A phenylalanine on a β-strand, surrounded by arginines, marks the site examined here on the SpoVG family protein of Clostridium tyrobutyricum. The binder is a nanobody, mutated in steps that are each compared with the working design, the best one up to that point. All structures and effects on binding are computed, not measured.

Target sequence: MEISNIRIVKRQPVGDRPSKLLAFASVIIDGGIAIHDIRIIRGDKELFLAFPIRVRKNGTRADIVHPINTETRNLLTKAIIDKFREETNEEIASSSGVTSE

Starting nanobody: QVQLQESGGGLVQAGGSLRLSCAVSGSSSNIYEMGWYRQAPGKQREFVASIDTDGDTYYRDSVKGRFTISRDNAKNTVYLQMNSLKPEDTAVYYCNALAISFGGNGYEKAYWGQGTQVTVSS

Predicted structure:
């Protein structure tokens, strides 16, 4: 599976609002299928993706597009989050370096 | 494309309660978050509460435990239940909706209501 044309739309800051939703992503799969509205979310331990859903008027959710196996989920997650970190780390790296213990 | 209509503001004594409503009309399928902001005279507009499409809620620290945001998807309406009101909660309250579109170049757009006055007397 080939993932291309990864685009990141970072959320605009609005005051002091706390939020776990960091950005939206779109990708092209195998040069022929575009997926939009993938969400990049801050989890307790790591960033993760939430894939497009439709929320019905009765509050139930239905998936529109989602990976159906671990290999596909991991490929999409790595590709998209690496792109997001590259764009974010360039902004953060201008003020401090990345550290680990 | 999205229109927001607030209601439920008014005058209430300290310790009382109000429920604000924000009705959403127009094309709302790409709204990913709705919330409430407030502005007192001479102050900057500040965040109060928000709810996203996953149902997760966020609150300004000074209103946690007193205010509750909720959504009725059938009525396309977001509510702010305000309990234990204090004079410092006096402000114009604005409904906000955030939408995203990946059509064309992709963009984020914010929609704002016209505001509803909340006045809390001591």
């Amino acid at each position: 599976m080939e993932i291309s044309n990864i685009r990141i739309v970072k959320r605009q800051p609005v005051g002091d609002r706390p939020s776990k939703l960091l950005a939206f992503a779109s990708v092209i799969i195998d040069g022929g299928i575009a997926i939009h509205d993938i969400r990049i979310i801050r989890g307790d331990k790591e960033l993760f993706l939430a894939f497009p859903i439709r929320v019905r008027k009765n509050g139930t959710r239905a998936d529109i597009v989602h990976p159906i196996n671990t290999e596909t989920r991991n490929l999409l997650t790595k590709a998209i989050i690496d792109k997001f970190r590259e764009e974010t780390n360039e902004e953060i790296a201008s003020s401090s370096g990345v550290t680990s213990e | 494309q999205v229109q927001l209509q607030e209601s439920g503001g008014g005058l209430v004594q300290a310790g009382g309660s109000l429920r604000l409503s924000c009705a959403v009309s127009g094309s709302s399928s790409n709204i990913y978050e709705m919330g409430w902001y407030r502005q007192a005279p001479g102050k900057q507009r500040e965040f109060v509460a928000s709810i996203d499409t996953d149902g997760d809620t966020y609150y300004r620290d000074s209103v946690k435990g007193r205010f509750t945001i909720s959504r009725d998807n059938a009525k396309n309406t977001v509510y702010l239940q305000m309990n234990s009101l204090k004079p410092e909660d006096t402000a114009v309250y604005y409904c906000n909706a955030l939408a995203i579109s990946f059509g064309g170049n992709g963009y984020e757009k914010a929609y704002w209501g016209q505001g509803t006055q909340v006045t809390v007397s001591s």

Numbering runs sequentially along each chain and follows no antibody scheme.

Step 1 makes F102→W in CDR3, and computed binding goes up. The starting nanobody cannot be placed reliably on the target, so there are no old contacts to compare. The tryptophan lies against target R7, V9, F24, A25, S26, H36 and D37, and hydrogen-bonds to D37 and, through its backbone, to R7. The indole probably suits this patch because it offers a broad face and an NH donor that phenylalanine lacks. The mutation is kept.

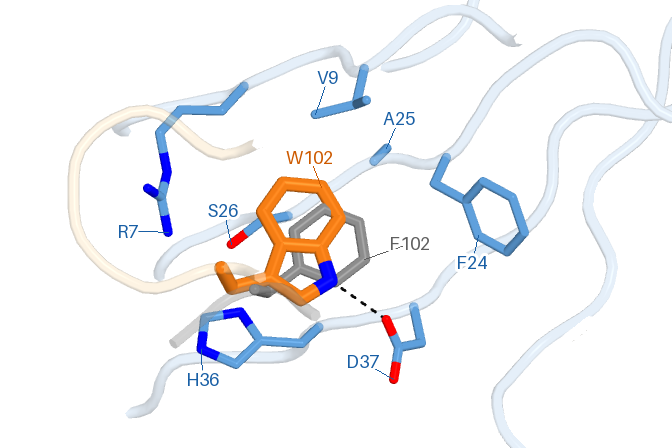
F102→W beside target R7, F24, H36 and D37, with the old side chain gray, the new one orange and target residues blue. Only one of the repeated predictions is pictured each time, with dashes for its possible hydrogen bonds; only those that persist from model to model count as bonds in the text.

Step 2, E108→P in CDR3, underperforms in silico. The glutamate hydrogen-bonds to the backbone of target Q12, whereas the mutant has no dependable binding geometry. Proline cannot make that bond and may also constrain the loop.

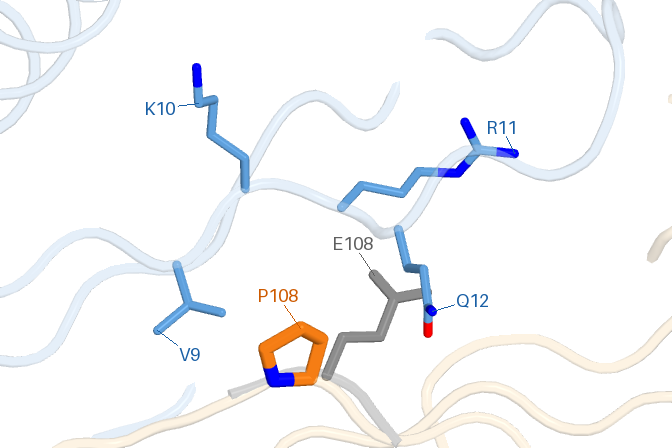
E108→P with target V9, K10, R11 and Q12.

In step 3, E33→S in CDR1 is predicted to be neutral and is not adopted. Salt bridges with target R11 and R17 give way to a hydrogen bond with R17, and binder W102 loses its backbone bond to target R7. New hydrogen bonds from binder Y37 and N96, to target V14 and R17 respectively, may compensate.

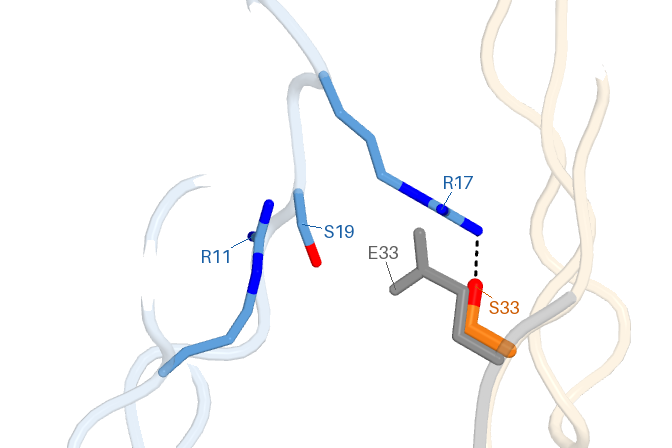
E33→S near target R11, R17 and S19.

Step 4 tests Y32→R in CDR1, which leaves computed binding about level. The tyrosine hydrogen-bonds to target R11 and rests against R11, L21 and F24. Arginine retains contact with F24 and forms a salt bridge with target D37, apparently an even trade. Tyrosine stays.

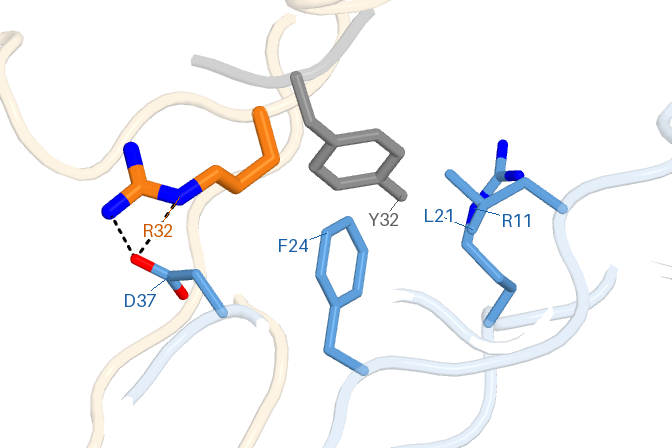
Y32→R among target R11, L21, F24 and D37.

Step 5 combines E33→S, G106→P and E108→P, and computed binding goes down. The CDR3 prolines touch target V9 and Q12, but the binder gives up the salt bridges of E33 and the hydrogen bond of E108. Salt bridges from binder D54 to target R39 and from binder R60 to target D16 also disappear. The lost charge pairing may outweigh new hydrogen bonds to target V14 and R17.

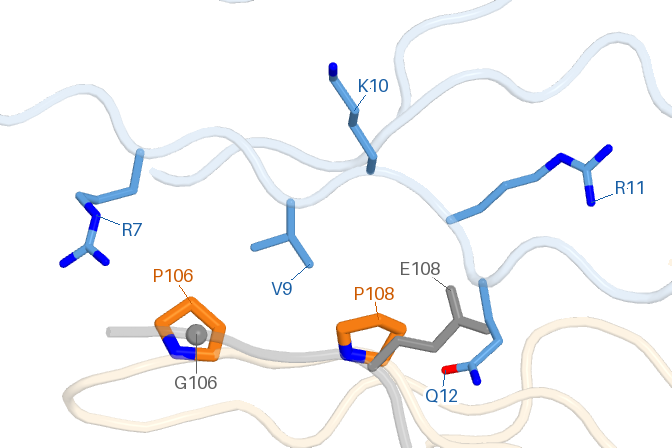
E108→P and G106→P along target R7, V9, R11 and Q12.

Step 6, L98→S in CDR3, makes little difference in silico and is set aside. Leucine only grazes target R11 and R17, and serine only grazes R17, so the shorter side chain seems to have little to lose.

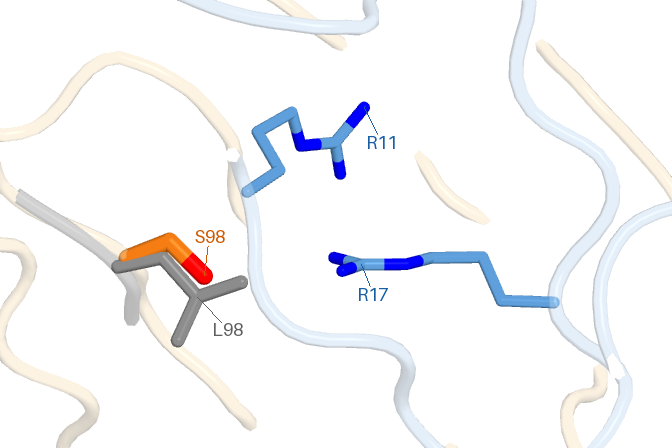
L98→S with target R11 and R17.

Step 7 makes G106→P alone, and the predicted effect is neutral. Glycine hardly reaches target R7 and V9, while proline rests on R7. Binder I100 gains contact with target V9, but binder G104 loses a backbone hydrogen bond to R7. These changes may cancel, and the working design is unchanged.

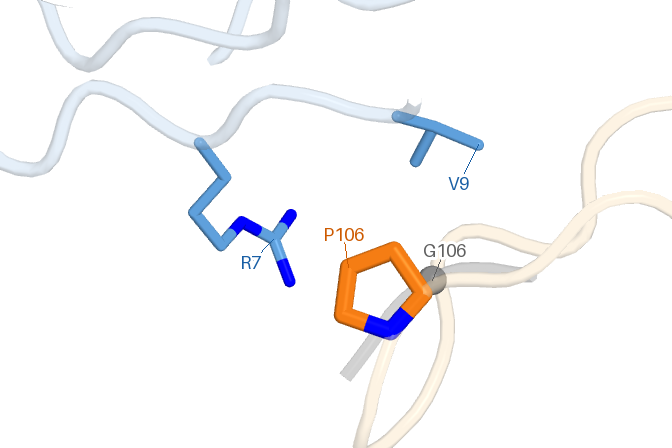
G106→P beside target R7 and V9.

With I100→A in CDR3, step 8 sends computed binding sharply down. Isoleucine covers part of target F24, and the alanine variant cannot be positioned with confidence. A methyl group is probably too small to maintain this hydrophobic contact.

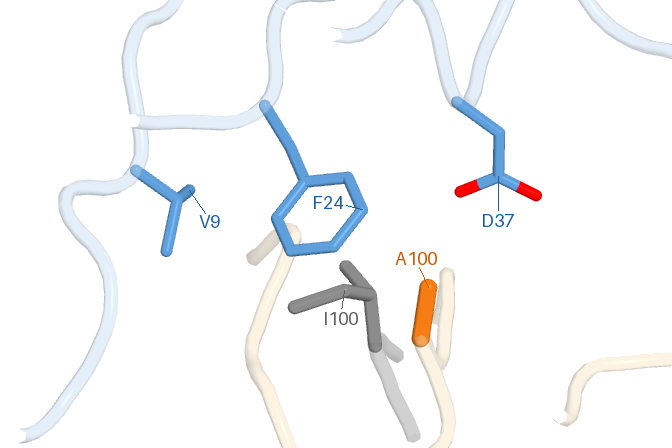
I100→A near target V9, F24 and D37.

Step 9, E33→W, is predicted to be deleterious. The acid that pairs with target R11 and R17 is removed, and no reliable complex emerges. Because serine is tolerated here, the bulk of tryptophan is a likelier cause than loss of charge alone.

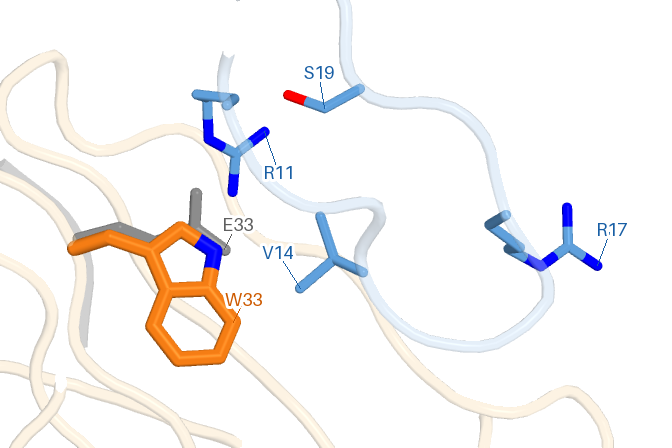
E33→W with target R11, V14, R17 and S19.

Step 10 introduces L98→W, which outperforms the working design in silico by a wide margin and is carried forward. Where leucine scarcely meets the target, tryptophan lies against its Q12, V14 and R17. New hydrogen bonds join binder Y32, F47 and E108 to target R17, G15 and Q12 respectively, although binder R60 loses its salt bridge with target D16. The large ring appears to fill space along this target loop that leucine and serine leave empty.

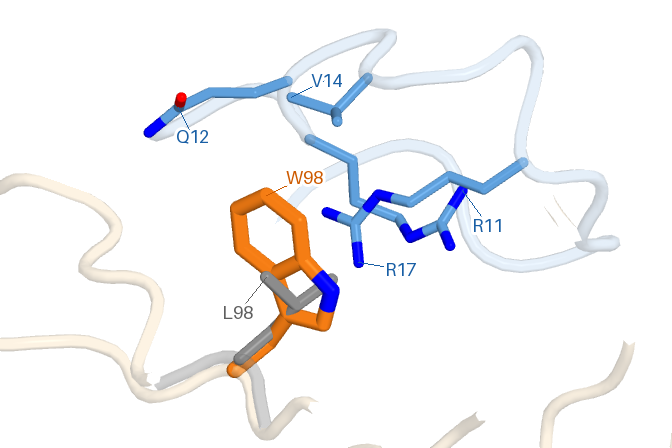
L98→W beside target R11, Q12, V14 and R17.

In step 11, Y32→F, G106→H and E108→G together are predicted to be strongly deleterious. Binder F32 still touches target F24 but cannot hydrogen-bond to R17, and binder H106 meets target R7 and V9. Glycine gives up the glutamate's bonds to target Q12 and R17. The nanobody shifts, and its W98 parts from target V14 and R17. Removing E108 is a plausible cause, though this step does not isolate it.

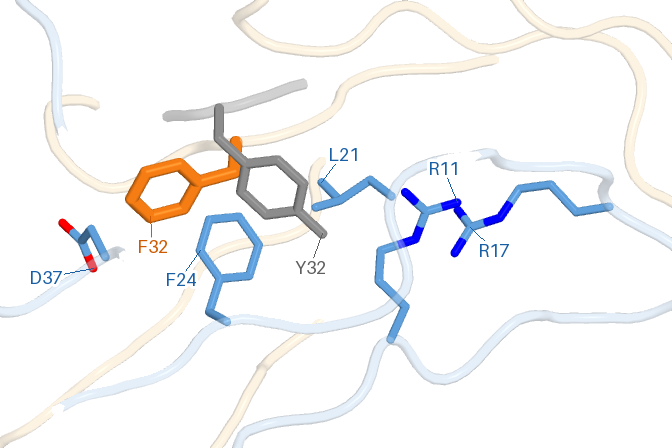
Y32→F among target R17, L21, F24 and D37.

Computed binding goes down in step 12, which makes I100→P. Proline touches target F24 as isoleucine does. Elsewhere the binder gains hydrogen bonds to target K10 and R11 and loses others to R7 and K20. The contacts do not clearly explain the decline.

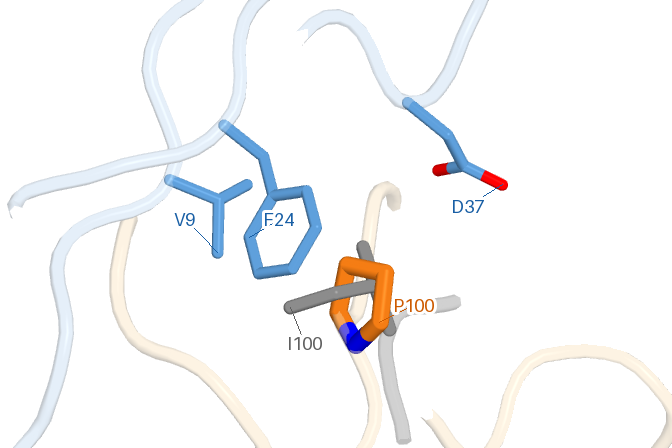
I100→P with target V9, F24 and D37.

Step 13 joins D54→H and Y58→E in CDR2 with E108→Q, and the variant underperforms in silico. Histidine replaces a salt bridge to target R39 with a hydrogen bond, although binder D52 picks up a bridge there. Binder E58 loses the tyrosine's hold on target P18, S19 and K20. Glutamine still bonds to the backbone of target Q12 but forms no salt bridge with R17. Any of these losses could contribute.

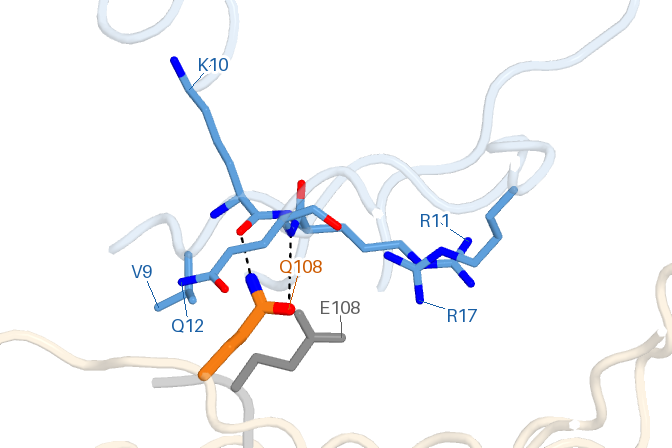
E108→Q near target K10, R11, Q12 and R17.

Step 14 makes W98→E, and computed binding falls steeply. Glutamate forms salt bridges with target R11 and R17, but the ring's contacts with Q12 and V14 vanish, and binder E33 loses its own bridge to R17. Even beside arginines, this position seems to need surface coverage more than complementary charge.

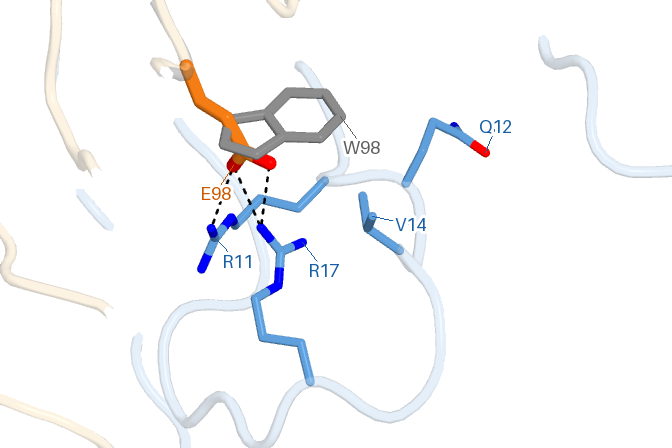
W98→E with target R11, Q12, V14 and R17.

Step 15 combines T53→I, I100→P and G106→P, a set that is predicted to be beneficial and enters the working design. In CDR2, threonine only skims the target, whereas isoleucine nestles against target I53 and V55. Binder P100 keeps contact with target F24, and binder P106 rests on target R7. Binder N30 gains a hydrogen bond to the backbone of target I53, binder Y32 switches its bond from target R17 to D37, and binder W102 loses its backbone bond to R7. On earlier designs, I100→P alone is unfavorable and G106→P neutral, which points to the new hydrophobic contact, but T53→I is not tested separately.

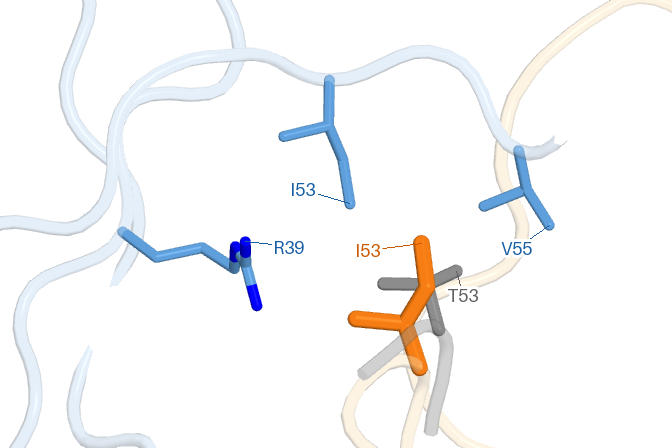
Binder T53→I beside target R39, I53 and V55.

Step 16, with Y32→F, D54→V and Y107→W, underperforms heavily in silico. In the working design, Y32 hydrogen-bonds to target D37, D54 pairs with target R39 and R61, and Y107 in CDR3 only brushes target V9 and Q12. The mutant has no trustworthy placement. Phenylalanine and valine cannot make those polar interactions, which may explain the drop, but the individual effects are unresolved.

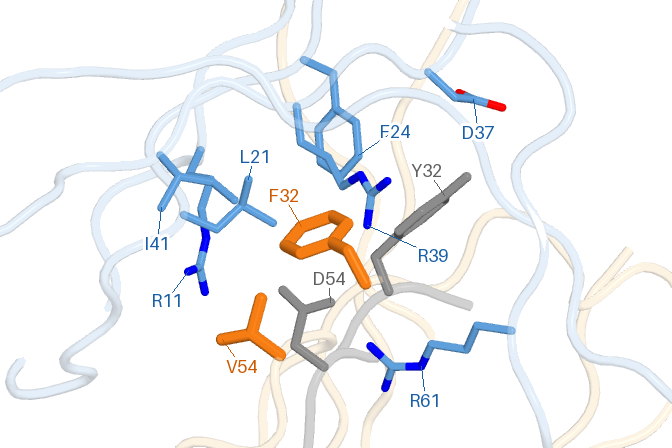
Y32→F and D54→V with target F24, D37, R39 and R61.

In step 17, E108→V is predicted to be strongly deleterious. Glutamate touches target R11, hydrogen-bonds to Q12 and pairs with R17. With valine the nanobody moves, bringing this position against target F24 and D37, while binder Y37, I53 and D54 lose interactions with target V14, I53 and R39 respectively. E108 probably helps hold the binder in register with the target loop.

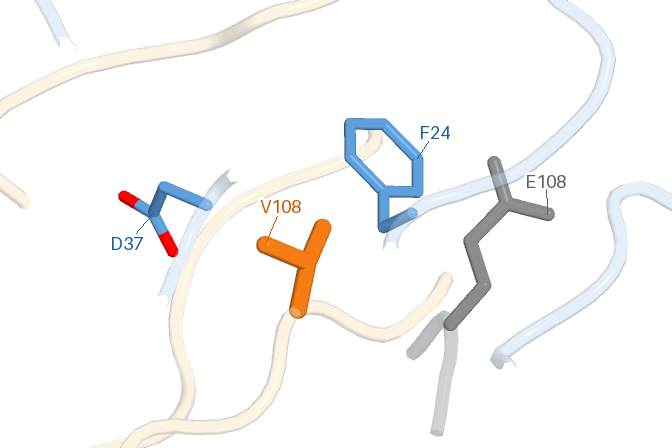
E108→V near target F24 and D37, with the old binder overlaid on the new pose.

The best design overall comes from step 15. It carries T53→I, L98→W, I100→P, F102→W and G106→P, far outperforms the starting nanobody in silico, and has a confidently modelled interface.

Final nanobody: QVQLQESGGGLVQAGGSLRLSCAVSGSSSNIYEMGWYRQAPGKQREFVASIDIDGDTYYRDSVKGRFTISRDNAKNTVYLQMNSLKPEDTAVYYCNAWAPSWGGNPYEKAYWGQGTQVTVSS

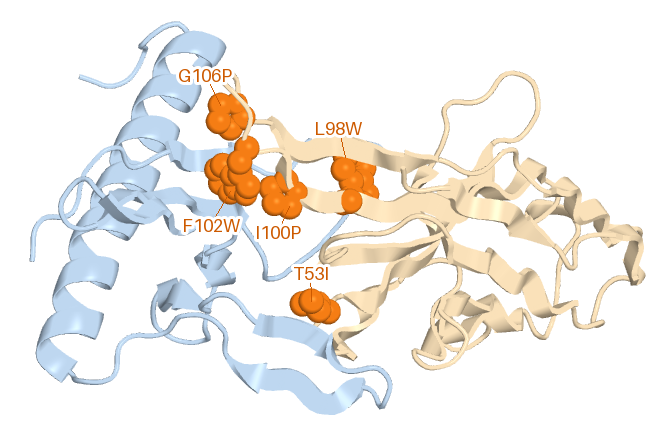
The whole final complex, with the target pale blue, the binder pale orange and side chains that differ from the start as orange spheres.

Against this target, the predictions favor large aromatic side chains at two CDR3 positions: W102, on the strand surface around target F24 and bonded to D37, and W98, along target Q12, V14 and R17. They also favor acids facing the target's arginines, most clearly binder E108, where every variant with a replacement fares worse. Binder D54 pairs with target R39 and R61, though it is changed only in combinations, and binder E33 pairs with target R11 and R17 but can give way to serine.

Nonpolar contacts complete the modelled interface. Binder position 100 appears to need enough side chain to reach target F24, with isoleucine preferred to proline as a single change. Binder I53 against target I53 and V55 is favored as part of a set, binder Y58 covers target P18 and S19, and binder position 32 accepts tyrosine or arginine. The predictions argue against tryptophan at binder position 33, alanine at 100, glutamate in place of W98, and removal of E108.